Engineer: The target is an aldehyde-activating protein from Alphaproteobacteria: MQDMKHGKLGGCRCGQVRFQAKPPVLLTMACHCKGCQRMTASAFSLSEMYAGANFELLSGNPVQGGMKASPVHYVCPECSSWVYTKVSSTIGDFINVRATMFDAPDQSPPFLETCTAEKLDWVEIGAPHAYEKFPPHEKFSGLIQEFMARST

The starting nanobody, numbered sequentially along its chain, is: QVQLQESGGGLVQPGGSLRLSCAASGFTLRDYPMSWVRQAPGEGREWVSGIEANSDTADYADSVKGRFTIARDNVKNTLYLLMDSLKSDDTAVYYCAKFTMLTVNDLLVVDMSWGQGTQVTVSS

The two are predicted to dock like this:
């Protein structure tokens, strides 16, 4: 396992797409929406959010997957692993890395749950923040601040 | 250069009150989201309260809601935490934090800067 100066390494199932993500992690999230359930074939998607400058693609040519819309989901064209999602904003890009694509996934539970209105009934995560849909836009900065205060 | 200096901590009895101050230099405090964060002995850091940039809009951790008030004095470039009804569980080092989320040279920068902290001890 390669250690790159406080960055975390990861990649797709087949190894063609490789990436590095450097601290700080801005949020950790579980999304229960039906789109995420379908893309993962699972109960929810799990992600770590980074500023775009902290994410670096090391190899491979991921392509747009899921729907042709914003935010843009990137998958490995060979193995179909959903690796990351680009969320564009007026101040720049955020990258939501699929948490299980890291070589050594963080064992801590997610800080935030979104779309709990669409959650499979048997799933219990217990994140400190949970929303039936998404946090209002104006709340997002405060959630990042709280998470960064706890984790740095 | 950005500097944050916390003061106003001390020993207080349960049920007492304190006002913490955070003097800011090197930047205009009103232009950034600011927060108070605390760390009790042997524990991780806990976000306590925050105030938005260019606004009086504030938010509080559940553990302090109704007891603590965050405020900003833009003339003195100083952040305050007014602490009432103090409990032993409030014993901690309290830090003032500046949050940055903006574009510098076409890159998104996200950072949190801290002061040295001030000790609050609630004990009878």
């Amino acid at each position: 396992m390669q250690d790159m100066k406080h960055g975390k390494l990861g990649g797709c199932r087949c190894g063609q797409v490789r990436f590095q993500a450097k601290p700080p992690v801005l949020l950790t999230m579980a999304c229960h929406c039906k789109g995420c359930q379908r893309m993962t074939a699972s109960a929810f998607s799990l992600s770590e959010m980074y500023a775009g400058a902290n994410f670096e693609l090391l190899s491979g040519n991921p392509v747009q997957g899921g729907m042709k819309a914003s935010p843009v989901h990137y998958v490995c064209p060979e193995c179909s692993s959903w690796v990351y999602t680009k969320v564009s904003s007026t101040i720049g890009d955020f990258i939501n890395v699929r948490a299980t694509m890291f070589d050594a996934p963080d064992q801590s539970p997610p800080f935030l749950e979104t779309c709990t209105a669409e959650k499979l009934d048997w799933v219990e995560i217990g994140a400190p923040h949970a929303y039936e849909k998404f946090p209002p836009h104006e709340k997002f900065s405060g959630l990042i601040q709280e998470f960064m205060a706890r984790s740095t | 250069q950005v500097q944050l200096q916390e003061s106003g901590g001390g020993l207080v009895q349960p049920g007492g009150s304190l006002r913490l101050s955070c003097a800011a230099s090197g930047f205009t405090l009103r232009d950034y989201p600011m927060s108070w964060v605390r760390q009790a002995p042997g524990e991780g850091r806990e976000w306590v309260s925050g105030i938005e940039a260019n606004s009086d809009t504030a938010d509080y951790a559940d553990s302090v809601k109704g007891r603590f008030t965050i405020a900003r004095d833009n003339v003195k470039n100083t952040l305050y935490l007014l602490m009432d009804s103090l409990k032993s569980d409030d014993t901690a080092v309290y830090y003032c934090a500046k949050f940055t989320m903006l574009t510098v040279n076409d890159l998104l920068v996200v950072d949190m800067s801290w002061g040295q902290g001030t000790q609050v001890t609630v004990s009878s």

Analyst: All structures and outcomes here are computed predictions, untested by experiment.

Engineer: Does the first step, F99Q/L107V in the binder, raise, lower or preserve binding?

Analyst: It lowers predicted binding sharply. In CDR3, F99 rests against target I144 and Q145, and L107 against target A53. The variant has no reliable placement. A polar glutamine may cover I144 poorly, or the shorter valine may miss A53. The start remains the baseline.

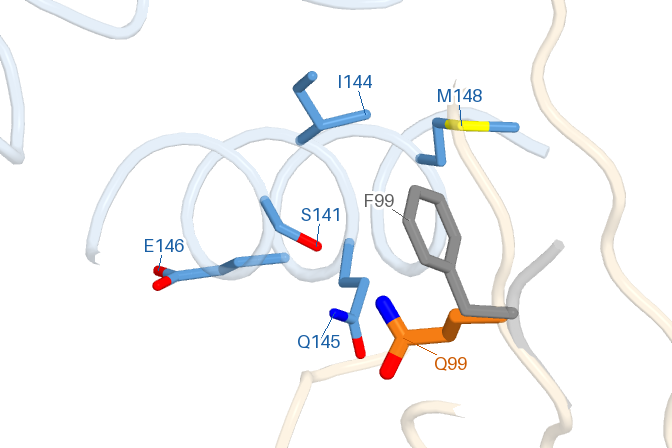
F99Q overlaid on the earlier pose near target I144 and Q145, with the old side chain gray, the new one orange and target residues blue. In every panel, a dashed line is a polar contact in that particular model; a bond that most other predictions lack is treated as absent in the text.

Engineer: Is P33R/M112S beneficial, detrimental or neutral?

Analyst: Strongly detrimental, as modelled. Binder P33 in CDR1 only grazes target S141 and Q145, while M112 in CDR3 lies across helical target residues Q145, M148 and A149. No dependable pose emerges afterward. Serine probably gives up that coverage, and arginine may crowd the helix.

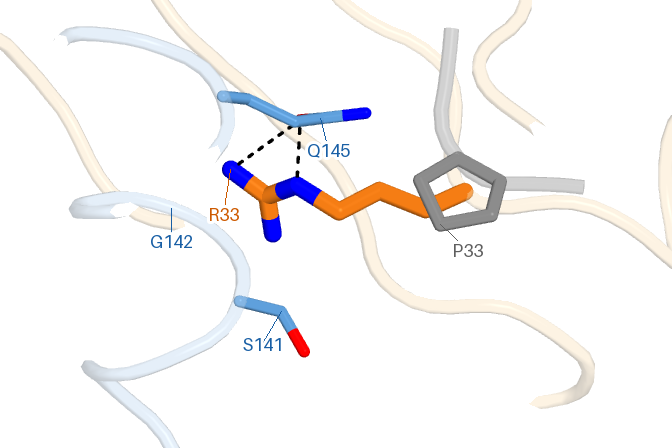
P33R beside target S141, G142 and Q145.

Engineer: So if I introduce F99D/V110Y, does binding go down?

Analyst: Yes, it is predicted to drop steeply. V110 in CDR3 nestles against the hydrophobic target residues L26 and M148. The new contacts are uncertain, but tyrosine may be too large there, and aspartate at binder position 99 would bring a charge beside target I144.

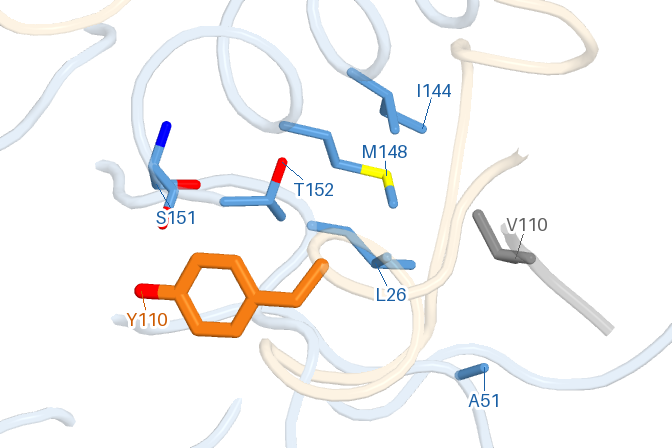
V110Y superimposed on the earlier pose near target L26, A51 and M148.

Engineer: Does P33S/M101W strengthen binding, weaken it or leave it alone?

Analyst: It weakens computed binding greatly. M101 in CDR3 touches target I91 and F94, and the variant cannot be placed with confidence. Tryptophan is also hydrophobic, but its rigid rings may not fit where methionine bends. Losing the CDR1 proline could contribute too.

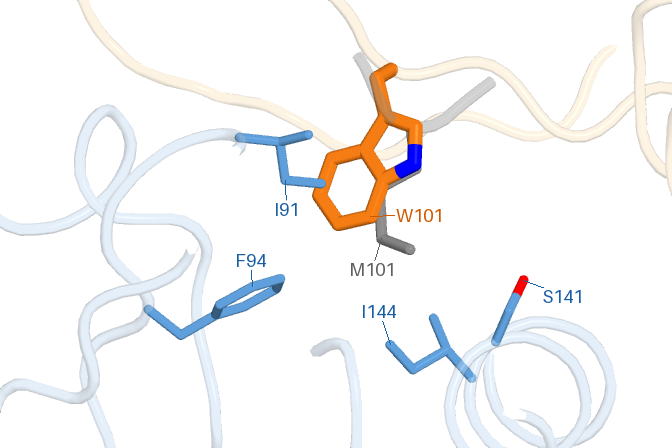
M101W laid onto the earlier pose near target I91 and F94.

Engineer: Which label fits L108K/D111E: beneficial, detrimental or neutral?

Analyst: Detrimental, by a wide predicted margin. L108 in CDR3 sits among target A51, I91 and F94, whereas binder D111 merely brushes target M148. Without a trustworthy new pose, I can only infer that lysine's charge in a nonpolar patch costs more than lengthening the acid.

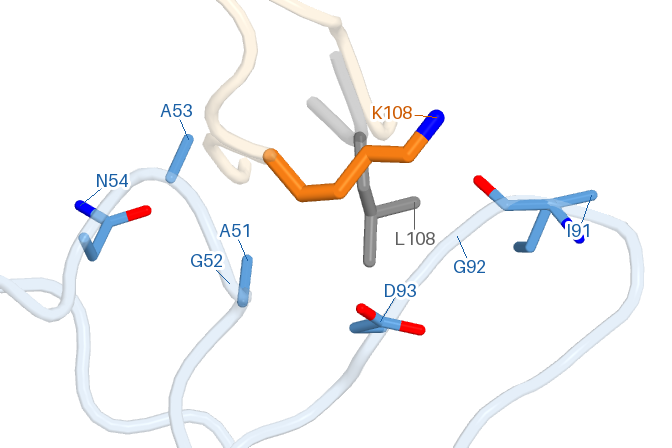
L108K overlaid on the earlier pose near target A51, I91 and D93.

Engineer: If I make T57F/T103K, does binding fall?

Analyst: No, predicted binding goes up. T57 in CDR2 has no steady partner, but F57 reaches target E138, perhaps laying its ring along the glutamate's carbons. In CDR3, T103 hydrogen-bonds to the backbone of target I91, while K103 leans against that residue instead. Nearby, binder W47 and F99 gain target Q145 and S141 respectively, and binder W47 and M112 lose target A149. Either replacement could drive the gain, and both enter the baseline.

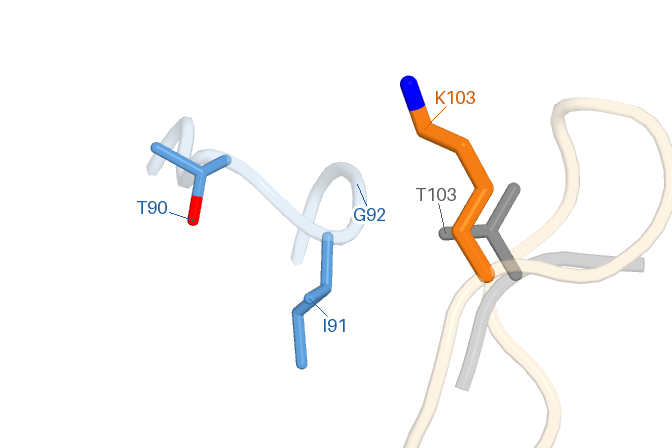
T103K beside target T90, I91 and G92.

Engineer: Does P33G/F99L raise, lower or preserve binding?

Analyst: It raises modelled binding. Where proline made only glancing contact, the backbone of binder G33 hydrogen-bonds to target Q145. L99 keeps phenylalanine's contacts with target S141, I144 and Q145, suggesting that a ring is unnecessary. Binder E52 also gains target E138, and binder L108 gains target D93 and a backbone-to-backbone hydrogen bond with target A53. Both replacements carry forward, though their shares are unclear.

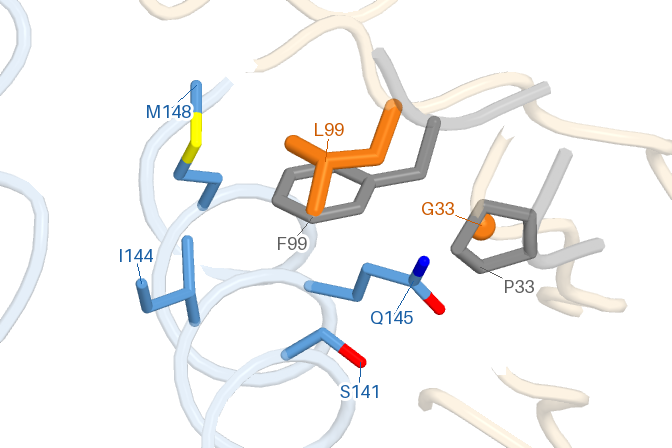
F99L and P33G with target S141, I144, Q145 and M148.

Engineer: Would you call F57Y/L102W beneficial, detrimental or neutral?

Analyst: Detrimental, in the prediction. Like F57 in the baseline, Y57 lies against target E138 and K139, and it adds a hydrogen bond to K139. Position 102 in CDR3 hardly reaches target I91 with either side chain. These contacts don't explain the decline.

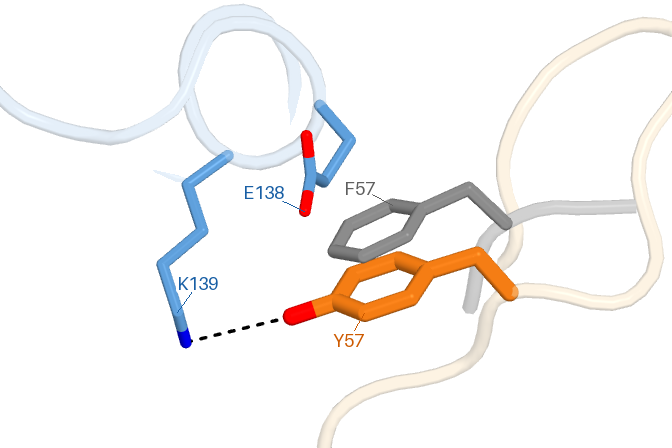
F57Y beside target E138 and K139.

Engineer: Does binding go down with E52H/L99V?

Analyst: Yes, a large drop is expected. E52 in CDR2 touches target E138, and binder L99 spans target S141, I144 and Q145, but the variant finds no convincing pose. Valine is shorter and branches near the backbone, so it may lack leucine's reach. Histidine's ring could also fit poorly.

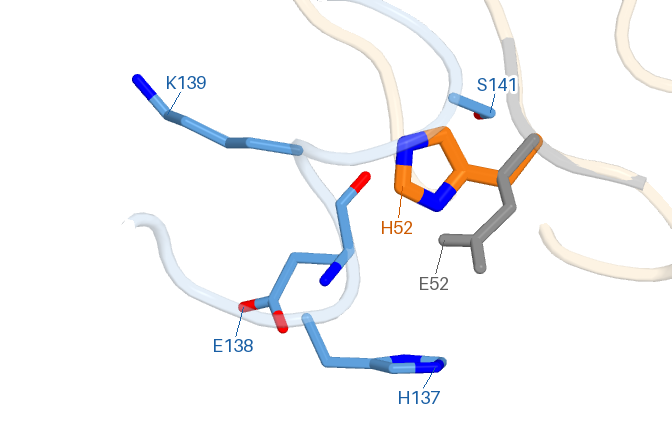
E52H superimposed on the earlier pose near target H137, E138 and K139.

Engineer: Is binding higher, lower or unchanged with F57Y/L102V?

Analyst: Lower, as computed. The pose shifts, and binder Y57 has no steady contact where phenylalanine met target E138 and K139. Binder V102 settles against target I91, which leucine only skimmed, while binder K103 loses it. Tyrosine may be the shared liability in this step and F57Y/L102W, but both also alter position 102.

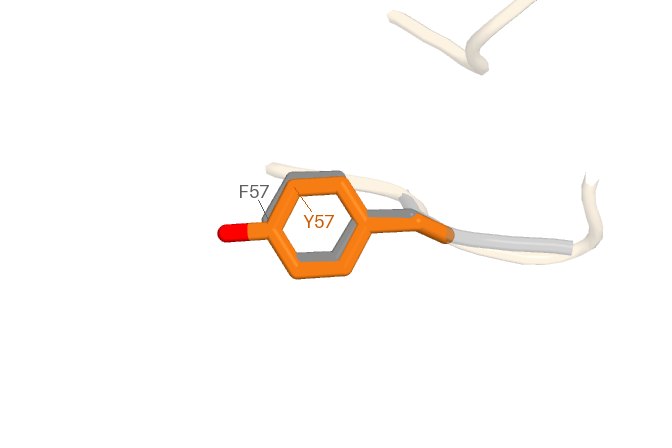
F57Y with the old binder laid onto the new pose and no target residue close enough to draw.

Engineer: Choose one label for L99H/L108M: beneficial, detrimental or neutral.

Analyst: Heavily detrimental to predicted binding. Baseline L108 contacts target A51 and the stretch from I91 to F94, with its backbone bonded to target A53. The variant's placement is unresolved. Flexible methionine may fill that site less snugly, and histidine may be too polar to replace leucine against target I144.

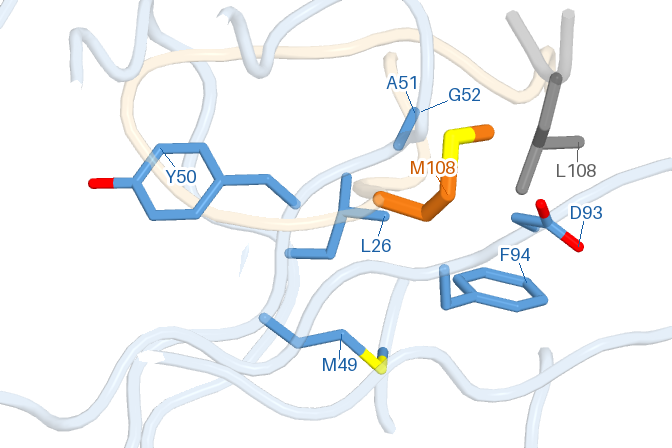
L108M overlaid on the earlier pose near target A51, D93 and F94.

Engineer: So if I introduce G33P/E52Q, does binding drop?

Analyst: No, it is predicted to rise, and this becomes the baseline. Restoring binder P33 trades glycine's backbone hydrogen bond to target Q145 for contact with target S141. Binder Q52 touches target E138 just as glutamate does. A neutral amide plausibly relieves repulsion between the acids, and proline may steady CDR1, but neither effect is isolated.

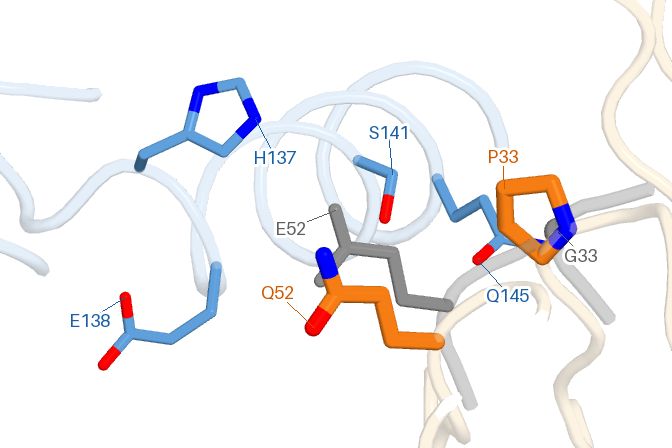
E52Q and G33P with target H137, E138, S141 and Q145.

Engineer: Does F57Y/L99E raise, lower or preserve binding?

Analyst: It lowers expected binding severely. Binder F57 covers target E138 and K139, and binder L99 lies against the helix around target I144. No credible pose remains with the replacements. Burying a charge at position 99 is a likely cause, consistent with the other polar residues tried there, though tyrosine may add to the loss.

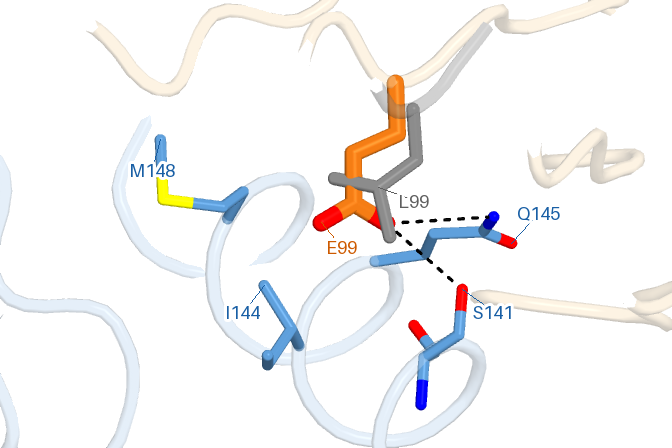
L99E beside target S141, I144, Q145 and M148.

Engineer: Is K103Y/M112L beneficial, detrimental or neutral?

Analyst: Very detrimental, as modelled. Binder Y103 swaps lysine's contact with target I91 for hydrogen bonds to the backbone and side chain of target D93. Binder L112 keeps target M148 and A149 but loses Q145. Binder L108 also loses target I91 and D93, and framework R45 stops resting against target T152. The new bonds apparently cannot offset the lost packing.

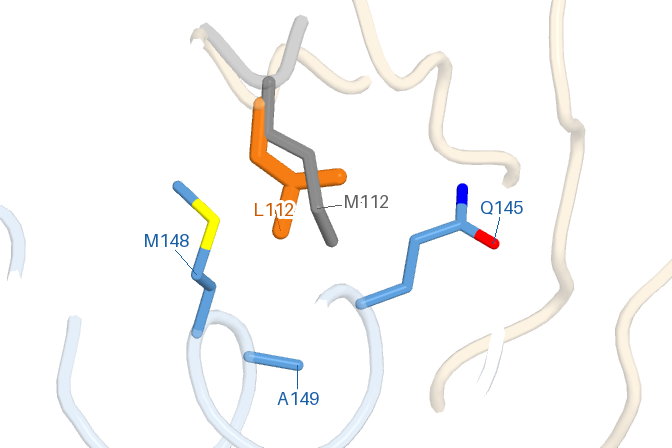
M112L beside target Q145, M148 and A149.

Engineer: If I try P33S/L108I, does binding go down?

Analyst: Yes, computed binding falls a long way. Binder S33 replaces proline's packing with a hydrogen bond to target S141, and its backbone bonds to target Q145. Binder I108, however, keeps only target A51, losing I91 through F94 and the A53 backbone bond. Binder M101 gains target F94, while binder R45 and V110 lose packing with target T152 and A51 respectively. Isoleucine is about as hydrophobic as leucine, so shape probably matters here.

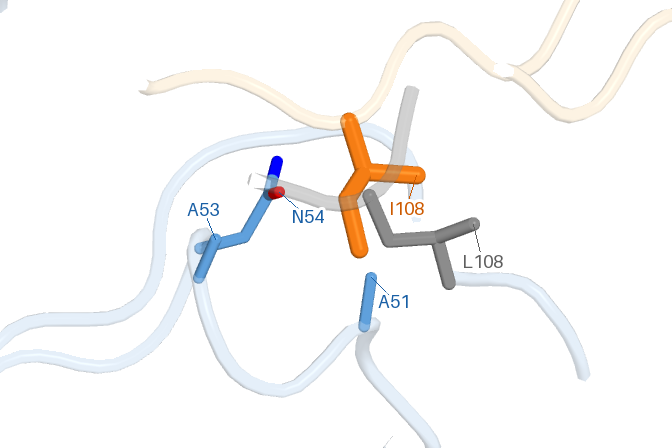
L108I near target A51, A53 and N54, with the old binder laid onto the new pose.

Engineer: Which design ranks best overall?

Analyst: The one carrying E52Q/T57F/F99L/T103K, predicted to be far better than the start: QVQLQESGGGLVQPGGSLRLSCAASGFTLRDYPMSWVRQAPGEGREWVSGIQANSDFADYADSVKGRFTIARDNVKNTLYLLMDSLKSDDTAVYYCAKLTMLKVNDLLVVDMSWGQGTQVTVSS

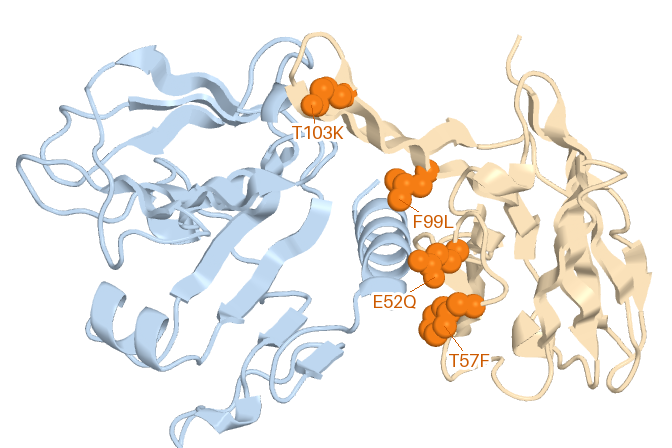
The final complex, with the target pale blue, the binder pale orange and side chains that differ from the start as orange spheres.

Engineer: What does this target want from a binder?

Analyst: The predictions favor a hydrophobic, closely fitted CDR3: L99 against target S141, I144 and Q145, L107 against target A53, L108 between target A51 and I91 through F94, a compact V110 by target L26, and a long M112 along target Q145 to A149. Framework V37, W47 and W114 extend the helix coverage, while binder S35 and R45 hydrogen-bond to target Q145 and T152 respectively.

Around that core, they favor P33 by target S141, K103 on target I91, and neutral Q52 and aromatic F57 by target E138, with binder D59 forming a salt bridge to target K139. They disfavor polar or short side chains at binder position 99, tyrosine at 57, bulky rings at 101 or 110, replacing L108 or M112, and trading packing for hydrogen bonds. Because the replacements come in pairs, each single-position preference remains an inference.